A phenylalanine on a helix of the target, the ABC transporter domain-containing protein from Bacteroidota, lies amid the aromatic and aliphatic side chains of the site, with acidic loop residues to one side. The binder is a helical minibinder of 71 residues. Every structure and every change in binding described here is computed, and none has been checked by measurement.

Target sequence: MITLDNISKRFENSWIFKNISYSFADGSRYAVLGNNGSGKSTLLRCIAGIHAVNKGSITYTINGQPVAPENFYPHYSFCAPGMDIIEEMTLEEFLKFHFSFKPALPGYTVTDVIREIELKHFAGQQIRNFSSGMKQRVKLGQALFSHTPIVFLDEPCTNLDKKGIDLYQHLLALTTTAERTIIIASNDPREYPAADHILDMNTLSHSDKLTVG

Starting binder sequence: MTIEEIRDKLIGMTKEELIELFEEAVDDYLDDKSPESEQYVLYIYEVLEIRGLTNYKKVKENYDRFLEALQ

In silico complex, binder last:
Amino acid sequence: MITLDNISKRFENSWIFKNISYSFADGSRYAVLGNNGSGKSTLLRCIAGIHAVNKGSITYTINGQPVAPENFYPHYSFCAPGMDIIEEMTLEEFLKFHFSFKPALPGYTVTDVIREIELKHFAGQQIRNFSSGMKQRVKLGQALFSHTPIVFLDEPCTNLDKKGIDLYQHLLALTTTAERTIIIASNDPREYPAADHILDMNTLSHSDKLTVG
Amino acid sequence: MTIEEIRDKLIGMTKEELIELFEEAVDDYLDDKSPESEQYVLYIYEVLEIRGLTNYKKVKENYDRFLEALQ
């Protein structure tokens, strides 16, 4: 469970979001909606503990035990358009090293993951030579096939064509168990099939002071 | 160094230790330009990314120094 208690985030003199309170239950699928510039990517990074909030607090409970924010990173995987993958490595080298820190899902080898993201003929090639769509599939592969209870996906279909979007949806379904928590920042309904909860940045940012009326 | 040896070395480090080690690794690479020192920089950077630490100014600056030298 991840609990947001009245959190606000500012860069310089501009508030990105204010006064968000929400609890993410274990094993549920969340879509956080908002136009570009609405702060949804910043919110995901705050939830993951990558960015510190300016006000409020975030608490983490994994398997019924509190987890300090500095110890949260082993429990999640992350895919975002602006994240770095090590492009100087070959695809096989990158995934092998990544899965040595965040083991692959039970029963999956590096070769299996490369096949599932449909890059089997590129295993020995440097990622820097990949198209933007191929690089996005690598980001999805490391995030979805890491054996973590929580997955953050920020605009996961970025740089994907129709075939790539179909692949993403297949991979999401393949890797989502009832126990896995998925939190997707999106402005495209194709990115969050079967979401249990739909949140809107505009409502979320000042919802803790609103009474539905 | 094997992947397992690198993992074992890096997994127990604090944030501050990793950031300092990354700078040292980049400096060492800039001095010798060997394939081994290059790979070491890349492994440390991947650990920094795994931990969500690549947005630190010092990490960005040193990674930029590294990438410029790879040209």

That phenylalanine is the target's Phe97, contacted by Ile3 and Ile6 of binder helix 1 and by Tyr43, Glu46 and Val47 of helix 3. Mutations always refer to the binder. Each design is compared with the working design, the best so far, which is initially the starting sequence.

The first design has arginine in place of Leu42, aspartate in place of Glu46 and leucine in place of Ile50, and its predicted binding is far worse. It cannot be placed reliably on the target. Originally, Leu42 rests on the target's Ile86, Glu88 and Met89, Glu46 contacts its Ile86, Phe94 and Phe97 and hydrogen-bonds to its His98, and Ile50 meets its Tyr73 and Phe101. Added charge at 42 or shorter reach at 46 could disrupt this helix 3 face.

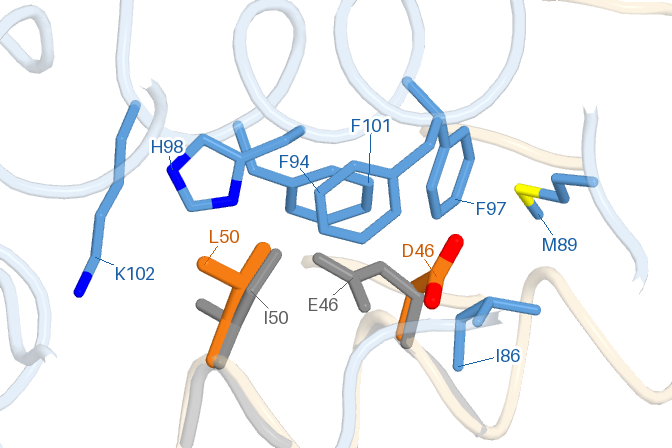
Aspartate at 46 and leucine at 50, overlaid on the earlier pose near target Phe97, His98 and Phe101, with old side chains gray, new ones orange and target residues blue. The close-ups each come from a single predicted structure, whose polar contacts are dashed; the description keeps to bonds found in a majority of the models.

Consider glutamine in place of Ile50 with leucine in place of Gly52, which is predicted to worsen binding. Gln50 keeps the target's Phe101 and hydrogen-bonds to its His98 but leaves its Tyr73. Leu52, in a loop, reaches the target's Ile50, Tyr76 and Phe78, while binder Ile3 loses Phe97. The new contacts may not repay placing a polar amide among aromatic rings.

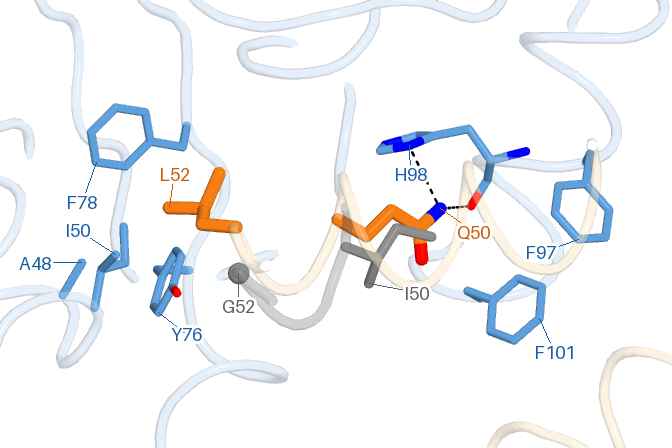
Glutamine at 50 and leucine at 52, with target Ile50, Tyr76, Phe78, His98 and Phe101.

The variant with proline in place of Leu42 and serine in place of Asn55 is predicted to bind far worse. No dependable pose emerges. Loop residue Asn55 only grazes the target, so the likelier cause is proline, which removes leucine's packing and a backbone hydrogen bond within helix 3.

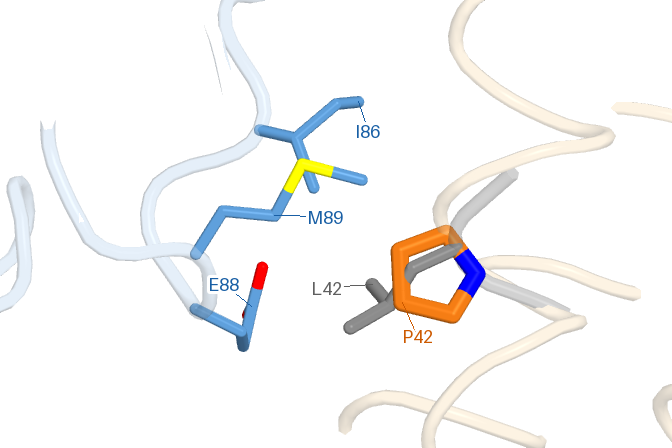
Proline at 42, overlaid on the earlier pose beside target Ile86, Glu88 and Met89.

If phenylalanine is introduced in place of Tyr43 and glycine in place of Arg51, binding is expected to weaken greatly. The modelled placement becomes uncertain. Tyr43 had lain against the target's Met89 and Phe97, and Arg51 against its Tyr73. Glycine gives up that contact and may loosen helix 3, although the lost hydroxyl at 43 could also matter.

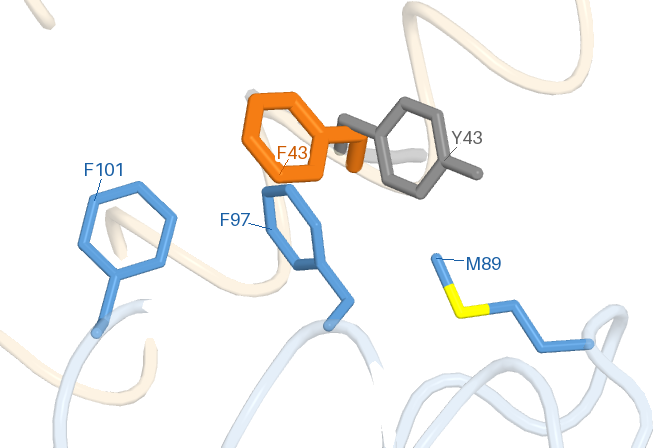
Phenylalanine at 43, overlaid on the earlier pose near target Met89, Phe97 and Phe101.

Carrying threonine in place of Ile3 and phenylalanine in place of both Tyr45 and Leu67, the binder is predicted to bind worse. Thr3 retains the target's Phe97 but not its Lys96, and binder Ile6 loses Phe97. Phe45 lacks the hydroxyl for a hydrogen bond to the target's Asp84 and also leaves its Ile86. Phe67, in helix 4, finds no lasting contact. The losses are spread too widely to single out one mutation.

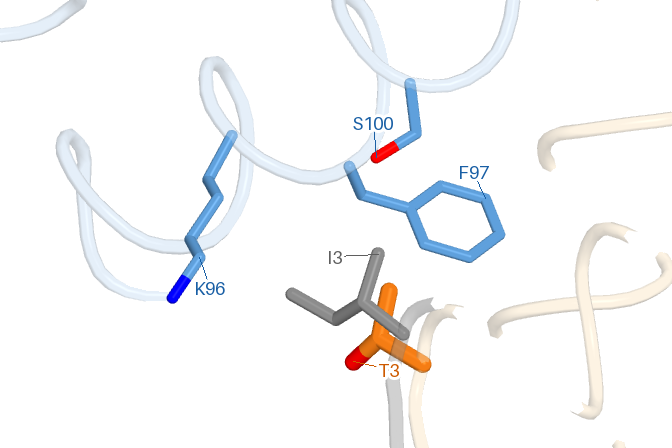
Threonine at 3, with target Lys96, Phe97 and Ser100.

For predicted binding, arginine in place of Leu42 with phenylalanine in place of both Glu49 and Gly52 is strongly detrimental. Phe49 removes a negative charge close to the target's Asp84, but without a trustworthy pose any benefit is hidden. Arg42 recurs from the first design, casting suspicion on it, though two added rings might also crowd the interface.

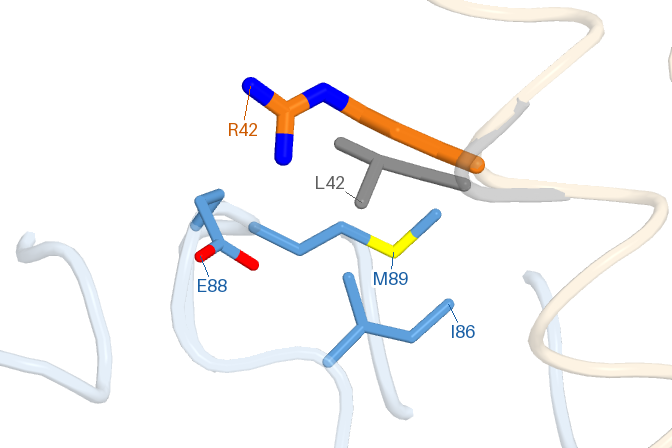
Arginine at 42, with target Ile86, Glu88 and Met89.

Against the working design, valine in place of Arg7 with lysine in place of Tyr63 is computed to be equivalent. Val7 keeps the target's Phe101 but loses its Ser100. Position 63, in helix 4, trades a hydrogen bond with the target's Glu88 for a salt bridge with its Asp84. Binder Asn55 gains a hydrogen bond to target His51, while Ile3 loses Phe97. These changes may roughly cancel.

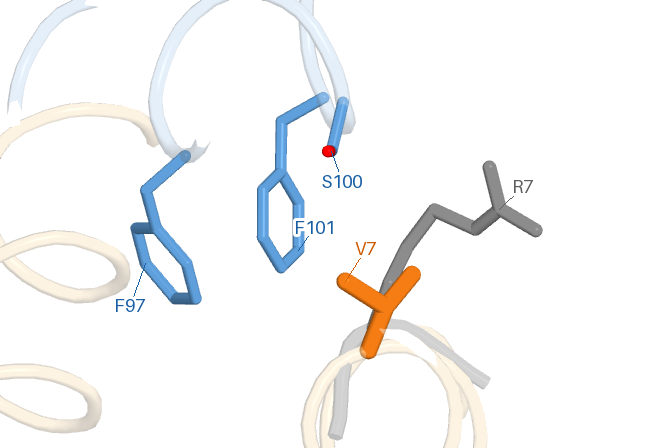
Valine at 7, with target Phe97, Ser100 and Phe101.

Now consider histidine in place of Arg7, lysine in place of Gln39 and glutamine in place of Glu46, which together improve predicted binding. His7 preserves the packing on the target's Ser100 and Phe101 and adds a hydrogen bond to the Ser100 backbone. Gln46 exchanges its hydrogen bond to target His98 for one to the Phe94 backbone and adds Met89 to its contacts. A neutral amide plausibly suits this nonpolar patch better than a carboxylate, while Lys39 only brushes the target's Glu93. The credit cannot be divided, and all three enter the working design.

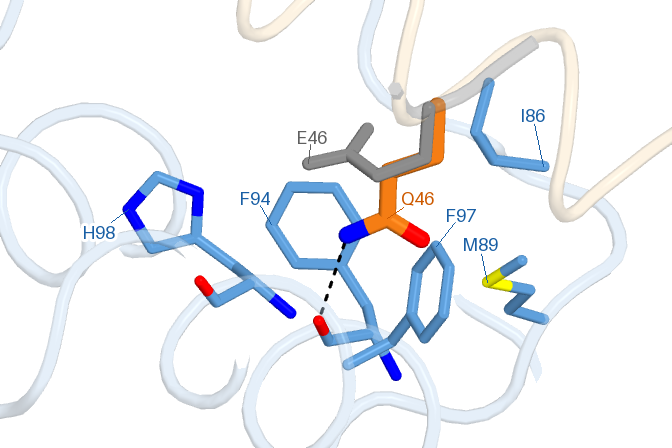
Glutamine at 46, with target Ile86, Met89, Phe94, Phe97 and His98.

The variant with leucine in place of Lys9 is predicted to bind about as well. Neither side chain at this helix 1 position makes sustained contact with the target, and lysine stays.

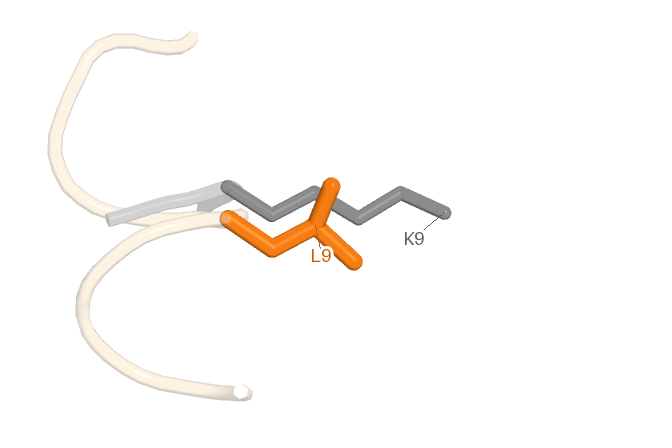
Leucine at 9, with no target residue near enough to draw.

If valine is put in place of Ile6, binding is expected to stay about the same. Both residues touch the target's Phe97, so isoleucine's extra carbon appears dispensable. The mutation is not kept.

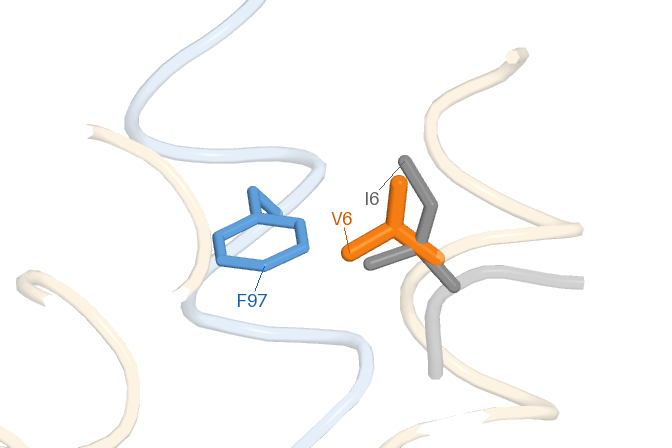
Valine at 6, with target Phe97.

With arginine in place of Leu67 and isoleucine in place of Leu70, the binder is predicted to bind better. Both leucines lay at the fringe of the target's Glu88. Ile70 remains marginal, whereas Arg67 forms a salt bridge with that carboxylate, and binder Leu10 gains contact with target Phe101. The charge pairing is the likeliest explanation, though it is not isolated. Both mutations are carried forward.

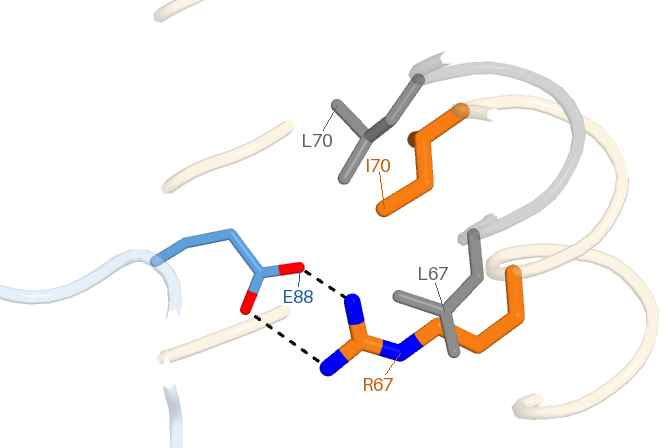
Arginine at 67 and isoleucine at 70, with target Glu88.

As far as predicted binding goes, isoleucine in place of Glu38 is neutral. This helix 3 position loses a faint contact with the target's Glu88, and binder Leu10 loses Phe101, at no evident cost. Glutamate stays.

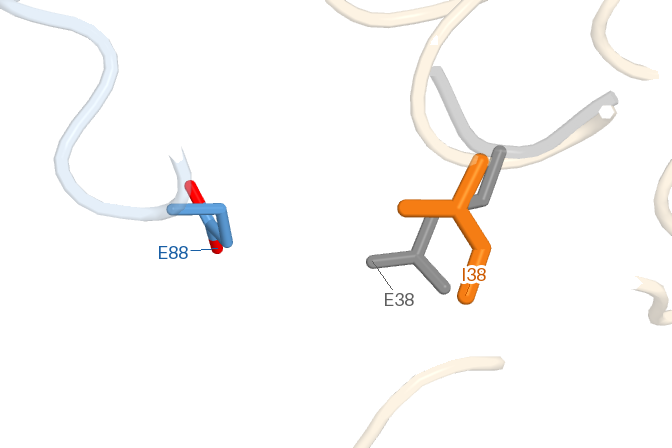
Isoleucine at 38, with target Glu88.

Relative to the working design, isoleucine in place of both Leu42 and Val47, with leucine in place of Arg67, is computed to be far worse. No convincing pose results. Leu67 forfeits the salt bridge, but earlier designs dock without it. Altered branching against the target's Ile86, or extra bulk against its Phe97 and Phe101, may therefore contribute.

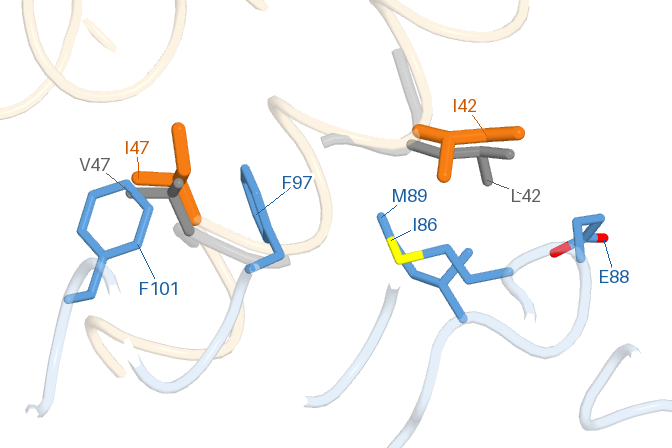
Isoleucine at 42 and 47, with target Ile86, Glu88, Met89, Phe97 and Phe101.

Take aspartate in place of Leu42, arginine in place of Tyr45 and alanine in place of Ile50, a combination that sharply worsens predicted binding. Its position on the target is unresolved. Asp42 would bring like charge to the target's Glu88, and Arg45 removes the ring lying on its Asp84 and Ile86. Ala50 probably cannot cover the target's His98, Phe101 and Lys102, which Ile50 contacts in the working design.

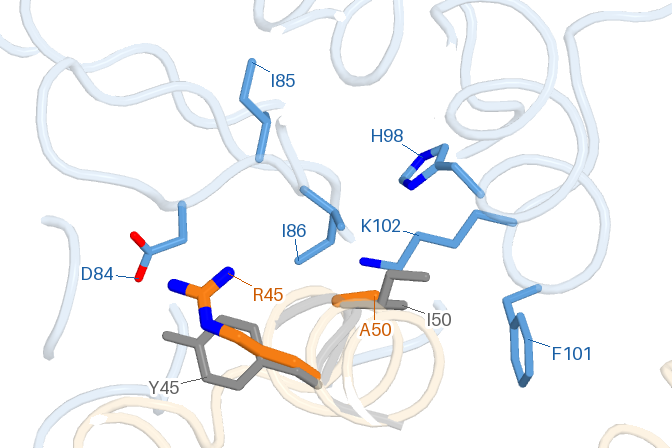
Alanine at 50 and arginine at 45, overlaid on the earlier pose near target Asp84, Ile86, His98, Phe101 and Lys102.

The variant with lysine in place of Leu42, alanine in place of Tyr45 and proline in place of Arg51 is predicted to bind far worse. It adopts a different pose, in which Lys42 forms a salt bridge with the target's Glu88, Ala45 has no persistent contact, and Pro51 meets the target's Arg45 instead of its Tyr73. One charge pair apparently cannot replace the lost helix 3 packing.

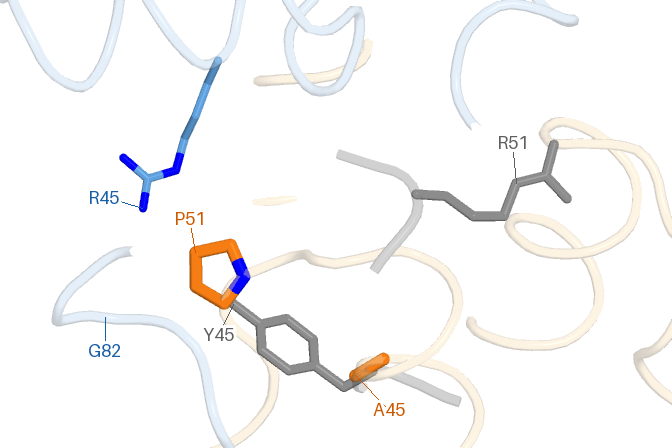
Proline at 51 and alanine at 45, with the old binder overlaid on the new pose near target Arg45 and Gly82.

If alanine is introduced in place of Val47, binding is expected to improve. Ala47 still contacts the target's Phe97 and Phe101, while binder Ile50 gains Phe97 and Ile3 gains target Glu93. The smaller side chain may let the helix settle closer to the rings. This single mutation is adopted.

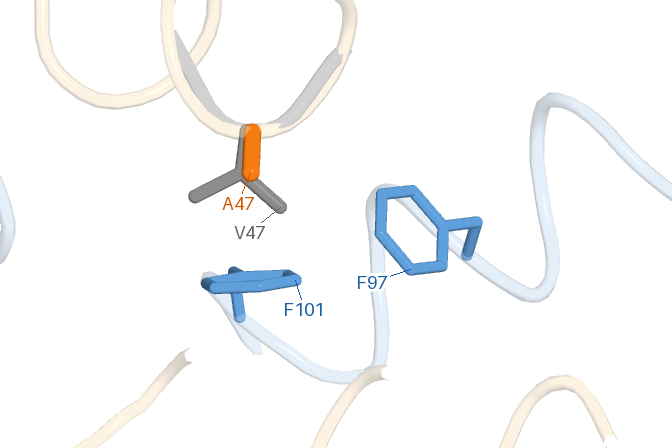
Alanine at 47, with target Phe97 and Phe101.

The best design overall thus carries His7, Lys39, Gln46, Ala47, Arg67 and Ile70. It is predicted to bind far better than the start, with a confidently modelled interface.

Final binder sequence: MTIEEIHDKLIGMTKEELIELFEEAVDDYLDDKSPESEKYVLYIYQALEIRGLTNYKKVKENYDRFREAIQ

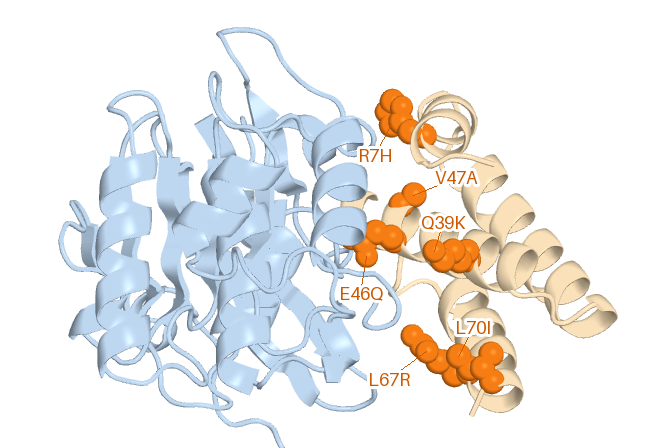
The final complex, with the target pale blue, the binder pale orange and side chains that differ from the start as orange spheres.

The predictions favor close, largely nonpolar packing around the target's Phe97 and Phe101, supplied by binder Ile3, Ile6 (or valine), Leu10, Ile11, Tyr43, Ile50 and a small alanine at 47, the only improvement isolated. They also favor neutral glutamine at 46, and histidine at 7 to reach the target's Ser100 backbone. Along the acidic loop, they favor tyrosine at 45 for the target's Asp84 and arginine at 67 for its Glu88. Binder positions 9 and 38 tolerate the changes tried. Every design replacing Leu42, Tyr45, Ile50 or Arg51 fares worse, though always alongside other mutations. The predictions therefore argue for keeping these residues, and against charge at 42, polar or very small side chains at 50, and proline or glycine along the contact face of helix 3.